# Side-chain replacements in a nanobody against a Trichomonas vaginalis thioredoxin family protein

The target was a thioredoxin family protein from Trichomonas vaginalis, possibly a single domain of it. Its site comprised a helical face and neighboring loop and strand residues, mixing nonpolar patches with charged and amide side chains. All structures and binding effects described here were predicted by computation, and none was measured.

Target sequence: MKEDPAVKTFKGTFEELKALVQQSHKLFVVDFFANWAIPSKRLLPHLSEIAKEHPDVEVIRIDIDKNEDISDHYQIVSVPHIKLLKSVTNNDFMEVAFVNGCQPDAIRSKIAQFN

Starting nanobody sequence: QVQLVESGGGLVQAGGSLRLSCTASGRTSSSLYIAWFRQAPGKERDRVSAIIWGIGSTWYHDSVKGRFTISRDNAKNTVYLQMNSLKPEDTAVYYCAARDLRLLFTDDDNYYWGQGTQVTVSS

Numbering runs sequentially along each chain, without an antibody numbering scheme. In the starting model, binder Y33, I52 and L101 gathered around target A19 on the helix, while binder R99 formed a salt bridge with target E16. In the binder's CDR3 loop, L104 and F105 lay against the target segment from K8 to K11, and D107 paired with target K11. Each candidate was built from the running best and compared with it.

## D109P and N110P

The first candidate combined D109P and N110P in CDR3 and came out ahead in the prediction. Neither original residue had held a steady contact. P109 now rested against target K11, P110 remained free of the target, and binder Y33 gained contact with target E16. Proline restricts the backbone, so the pair may have steadied the loop, although their contributions could not be separated. Both were carried forward.

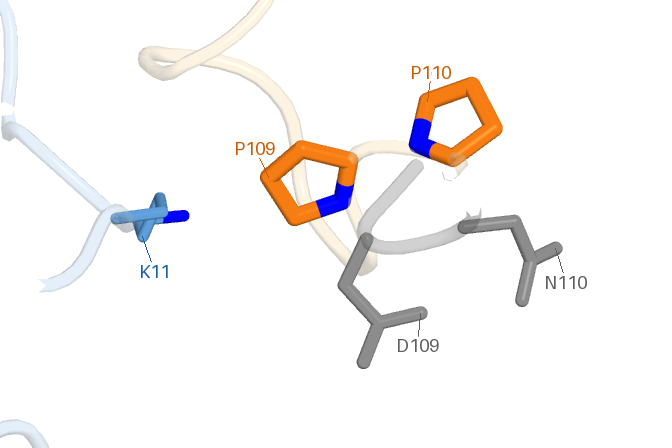
D109P and N110P near target K11, with old side chains in gray, new ones in orange and target residues in blue. Throughout, dashed lines are the polar contacts of just the one model drawn; the text goes by what most predictions agree on, which may be fewer bonds.

## S30R and I55R

With S30R in CDR1 and I55R in CDR2, computed binding went down sharply. The backbone of S30 had hydrogen-bonded to target Q23, and I55 had lain against target Q22 and Q23. The candidate could not be placed reliably on the target. Long, charged arginines may have crowded this end of the helix, but neither could be blamed individually, and both were discarded.

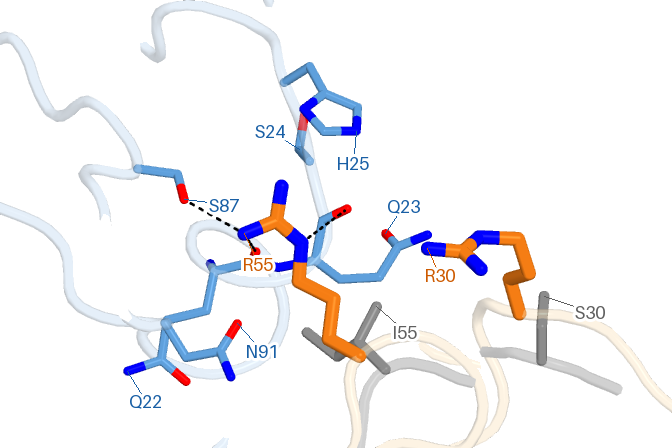
I55R and S30R with target Q22, Q23 and nearby residues.

## F105Y

The CDR3 replacement F105Y was predicted to impair binding severely. Phenylalanine had nestled among target K8, T9, F10, L20 and I60, whereas the tyrosine candidate had no dependable bound arrangement. An added hydroxyl can be awkward in largely nonpolar surroundings, but the model offered no evidence that this was the cause. F105 stayed.

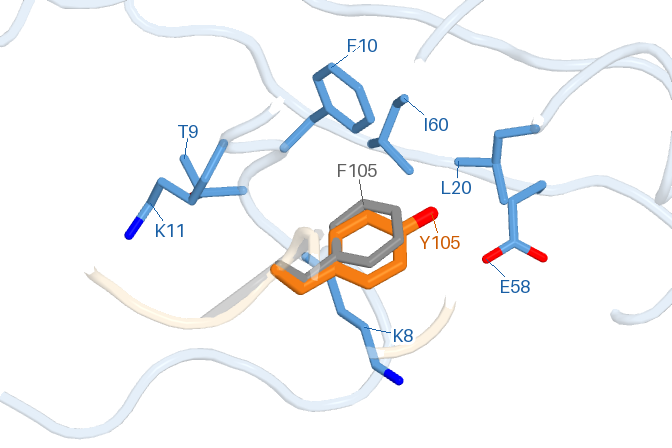
F105Y among target K8, T9, F10, L20 and I60.

## S57H

S57H, in CDR2, came out behind in the prediction. Serine had touched target N91 and hydrogen-bonded to it. Histidine still touched N91 and also reached target K18 and Q22, but the hydrogen bond was gone. The wider contact apparently did not make up for a small, well-placed polar group, and the replacement was dropped.

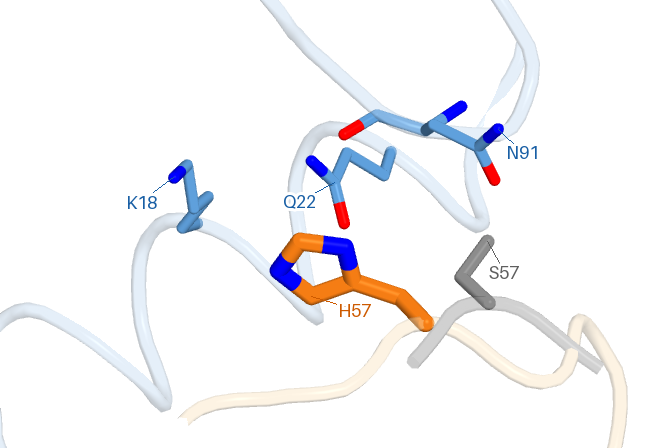
S57H with target K18, Q22 and N91.

## S57K

S57K was also expected to hurt binding. Lysine lay against target Q22 and lost contact with N91 altogether. Both larger residues had thus given up the serine's hydrogen bond, which suggested that this position suited a short polar side chain. S57 was retained.

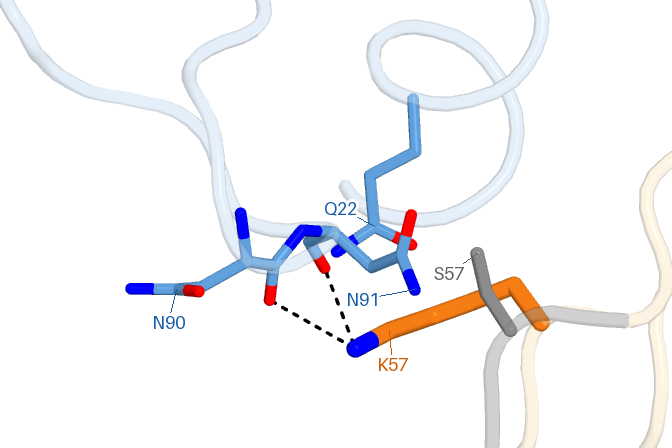
S57K with target Q22, N90 and N91.

## L103D

Computed binding went up with L103D in CDR3. Neither leucine nor aspartate made a steady contact with the target, so the contacts did not explain the gain. Exchanging a nonpolar side chain for a charged one may have suited a position facing water. This candidate became the running best.

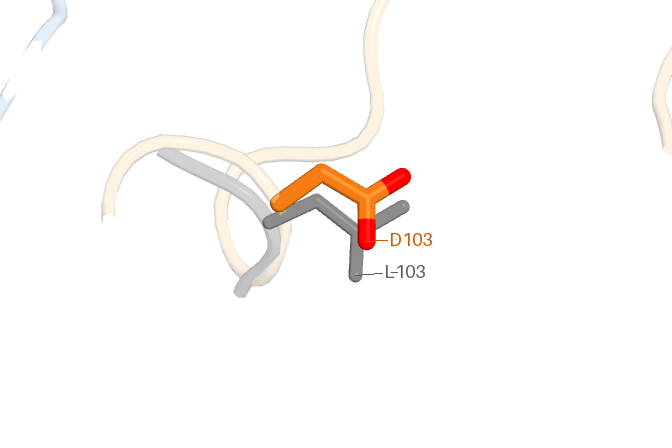
L103D, with no target residue close enough to be drawn.

## L101I

The CDR3 replacement L101I left predicted binding about the same. Isoleucine touched target E16, A19 and L20, just as leucine had, and binder framework residue R47 gained a salt bridge with target E15. The two nonpolar isomers seemed to cover the helix similarly in this background, and the running best kept L101.

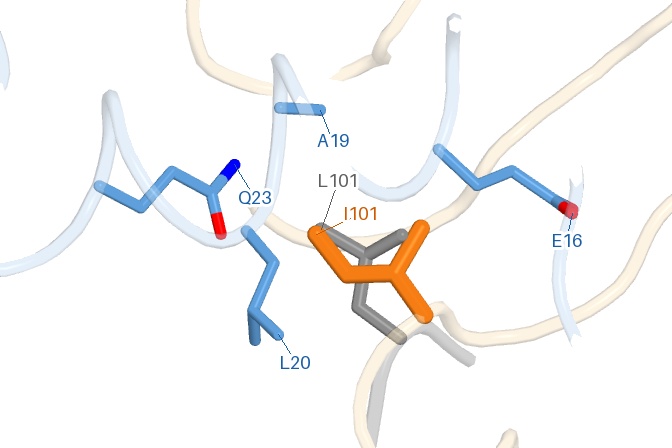
L101I against target E16, A19, L20 and Q23.

## G54S and Y111S

Together, G54S in CDR2 and Y111S in CDR3 were predicted to improve binding. Glycine had made no steady contact, whereas S54 sat against target Q23 and hydrogen-bonded to it. Y111 had only grazed target E16, and S111 had no lasting contact. Binder L101 also reached Q23, while binder W59 lost its contact and hydrogen bond with target E15.

The new bond to the glutamine amide was a plausible source of the gain, but neither replacement was tested alone. Both entered the running best.

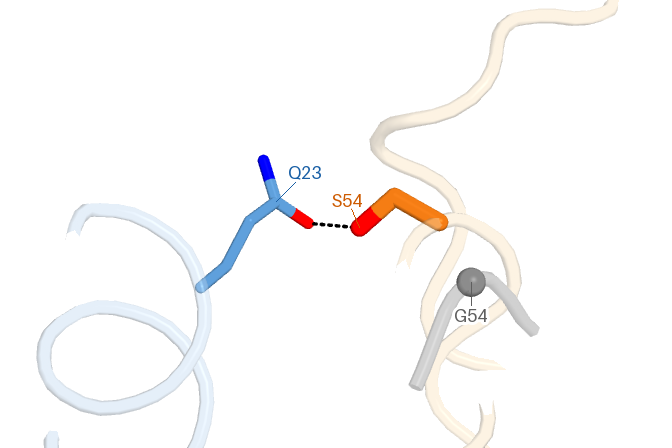
G54S beside target Q23.

## I34M and L104G

The candidate carrying I34M in CDR1 and L104G in CDR3 fell far behind in the prediction. I34 had no steady target contact. L104 had lain against target F10 and E16, with its backbone hydrogen-bonded to that of K11. No trustworthy complex emerged for the pair. Glycine removes the nonpolar side chain and loosens the backbone, making L104G the likelier cause, although methionine could have disturbed the nanobody's own core. Neither was kept.

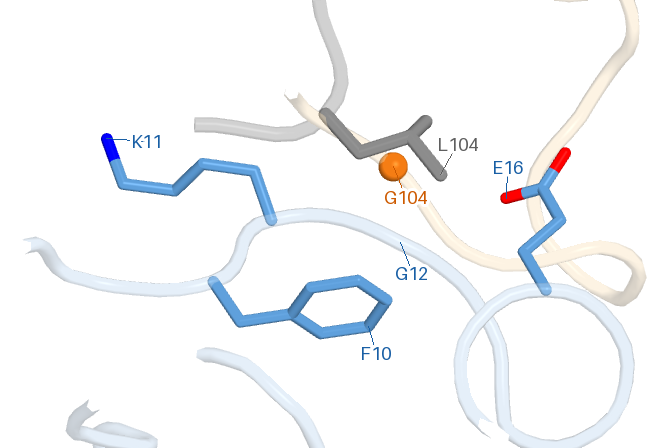
L104G, laid onto the earlier design's pose, with target F10, K11, G12 and E16.

## L101I with S54 and S111 present

Applied to the updated running best, L101I was expected to hurt binding greatly. Leucine had been touching target A19, L20 and Q23, and the isoleucine candidate gave no reliable placement. Isoleucine branches closer to the backbone and may have fitted poorly once S54 and S111 were present. Given the earlier neutral result, any such penalty appeared to depend on the background. L101 remained.

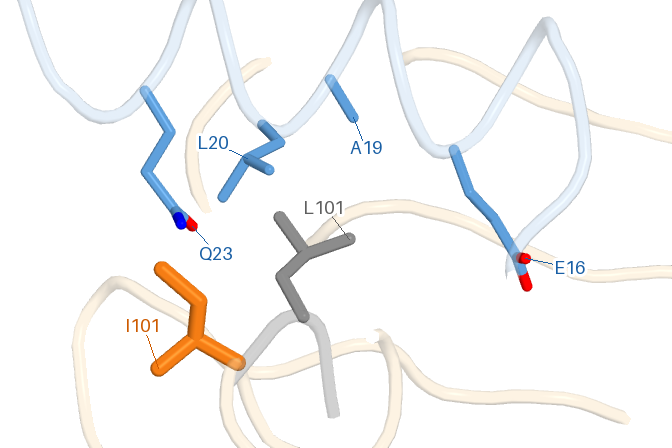
L101I with target E16, A19, L20 and Q23.

## I52S

Computed binding dropped steeply with I52S in CDR2. Isoleucine had covered target A19, Q22 and Q23, and with serine the bound position became uncertain. A small hydroxyl-bearing residue probably could not replace the nonpolar bulk over the alanine and the glutamine stems. I52 was kept.

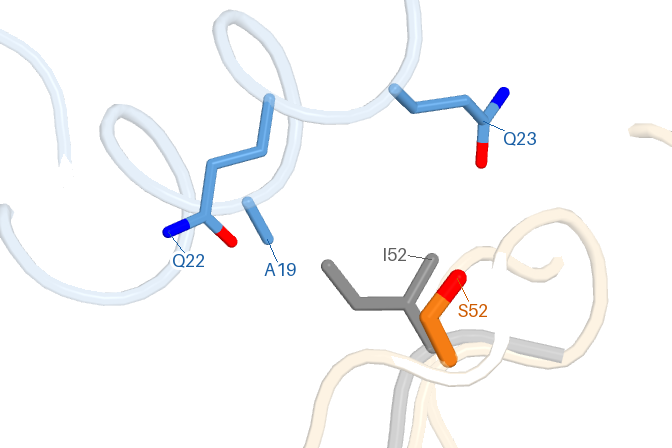
I52S, laid onto the earlier design's pose, with target A19, Q22 and Q23.

## S30P

S30P in CDR1 was predicted to impair binding. Serine and proline each only brushed target Q23. Elsewhere, binder W59 regained contact with target E15, while binder I55 lost contact with target Q22. Proline's backbone constraint may have shifted the neighboring loops, though the local contacts gave no clear explanation. It was not adopted.

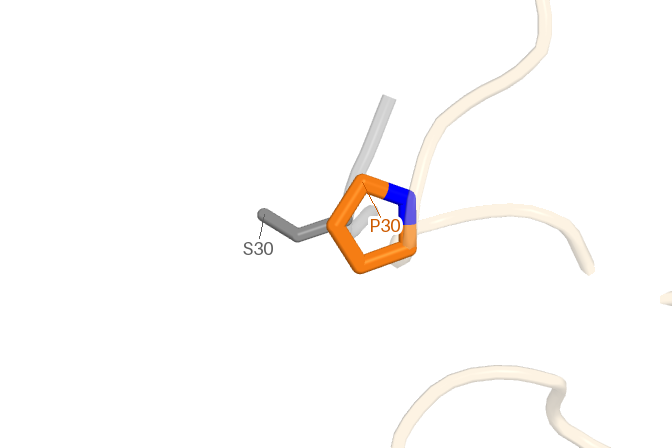
S30P, with no target residue near enough to be shown.

## I52T and L104T

The combination of I52T and L104T came out far behind in the prediction. The nanobody adopted a different pose: T52 met target M94 instead of A19, Q22 and Q23, while T104 merely grazed target H25, having lost the contacts with F10, K11 and E16. Smaller, more polar residues at both positions probably removed too much nonpolar surface to hold the original arrangement. Their separate effects were unknown, and both were discarded.

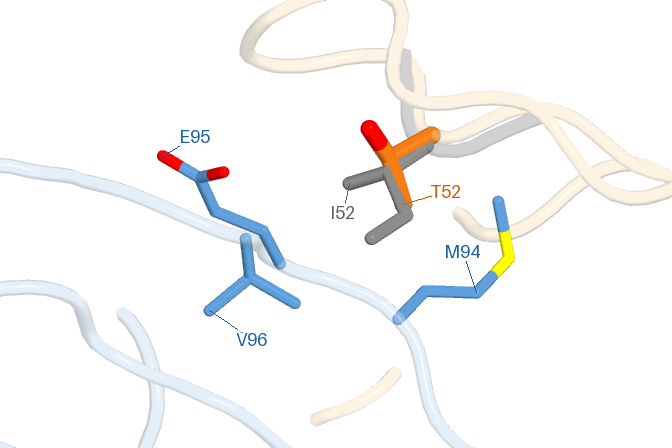
I52T, with the old binder laid onto the new pose, near target M94, E95 and V96.

## F105Y with D103, S54 and S111 present

In this background, F105Y made little difference to computed binding. Tyrosine kept the contacts with target K8, F10 and I60 but lost those with T9 and L20, while the backbone of binder T58 gained a hydrogen bond to target N91. The site could therefore accommodate the hydroxyl in some models, and the contacts did not explain the earlier severe loss. F105 stayed in the running best.

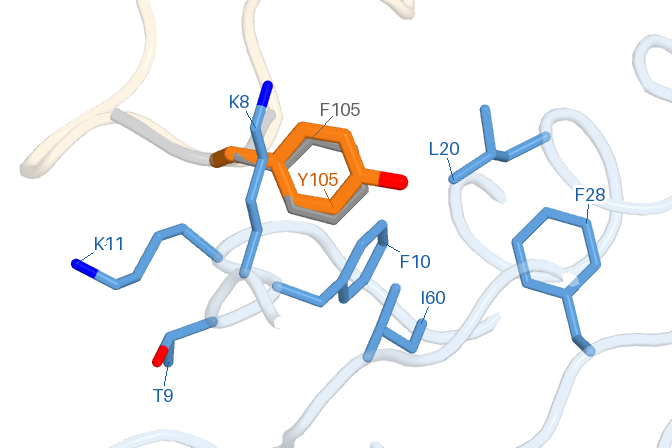
F105Y with target K8, T9, F10, L20 and I60.

## T106S

T106S in CDR3 was expected to help binding. Both residues made only marginal contact with target K11, but nearby binder L104 gained contact with target G12. Removing threonine's methyl group may have let the loop settle closer to the target. The replacement was carried forward.

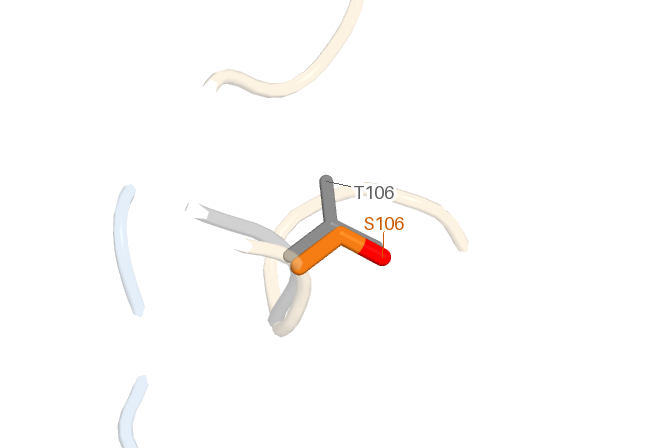
T106S, with no target residue within drawing range.

## S30D and L101I

With S30D and L101I together, computed binding went down substantially. D30 lost the serine's faint contact with target Q23, and I101 only skimmed Q23 where leucine had covered A19 and L20. Binder Y33 left target A19 and hydrogen-bonded to E16, binder L104 exchanged target G12 for L20, and binder P109 lost target K11. The poorer coverage of the helix was consistent with the previous L101I result, although S30D may have contributed. Neither was retained.

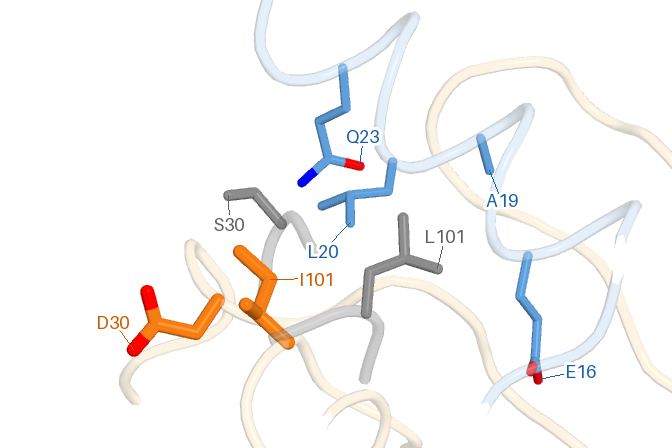
L101I and S30D with target E16, A19, L20 and Q23.

## The resulting design

The best design overall was the T106S candidate, which carried G54S, L103D, T106S, D109P, N110P and Y111S. It came out far ahead of the starting nanobody in the prediction, and its interface was modelled with moderate confidence.

Final nanobody sequence: QVQLVESGGGLVQAGGSLRLSCTASGRTSSSLYIAWFRQAPGKERDRVSAIIWSIGSTWYHDSVKGRFTISRDNAKNTVYLQMNSLKPEDTAVYYCAARDLRDLFSDDPPSYWGQGTQVTVSS

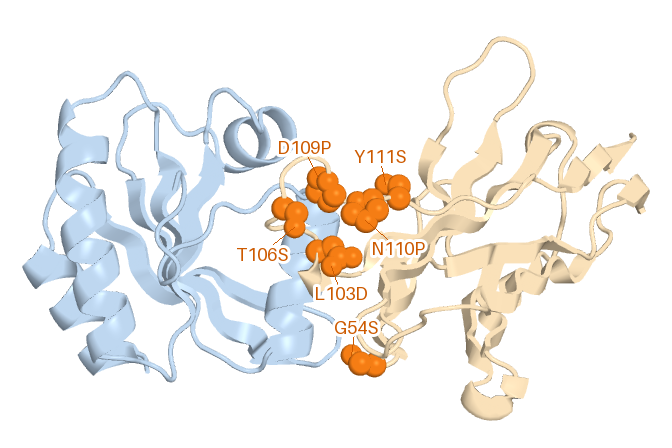
The whole final complex, with the target in pale blue, the binder in pale orange and side chains differing from the start as orange spheres.

## What the predictions favored at this site

The predictions favored nonpolar coverage of the target helix, with binder Y33, I52 and L101 around target A19, and binder I55 against target Q22. Along the adjacent loop, they favored leucine at binder position 104, touching target F10 and G12 and bonded through its backbone to K11. Phenylalanine at binder position 105 reached target F10, L20 and I60.

Around this core, the favored design retained salt bridges from binder R99 to target E16 and from binder D107 to target K11. Small polar residues suited the edges, with binder S54 bonded to target Q23 and binder S57, in the final model, to the backbone of target N90. In CDR3, the predictions also preferred D103, S106 and the paired prolines, none of which made extensive target contact.

They argued against serine at binder position 52, histidine or lysine at 57, proline at 30 and paired arginines at 30 and 55. Shrinking L104 was also disfavored, though it was tested only alongside other replacements. Even the conservative L101I and F105Y were at best neutral and sometimes strongly unfavorable, so the predictions favored keeping the original side chains at both positions.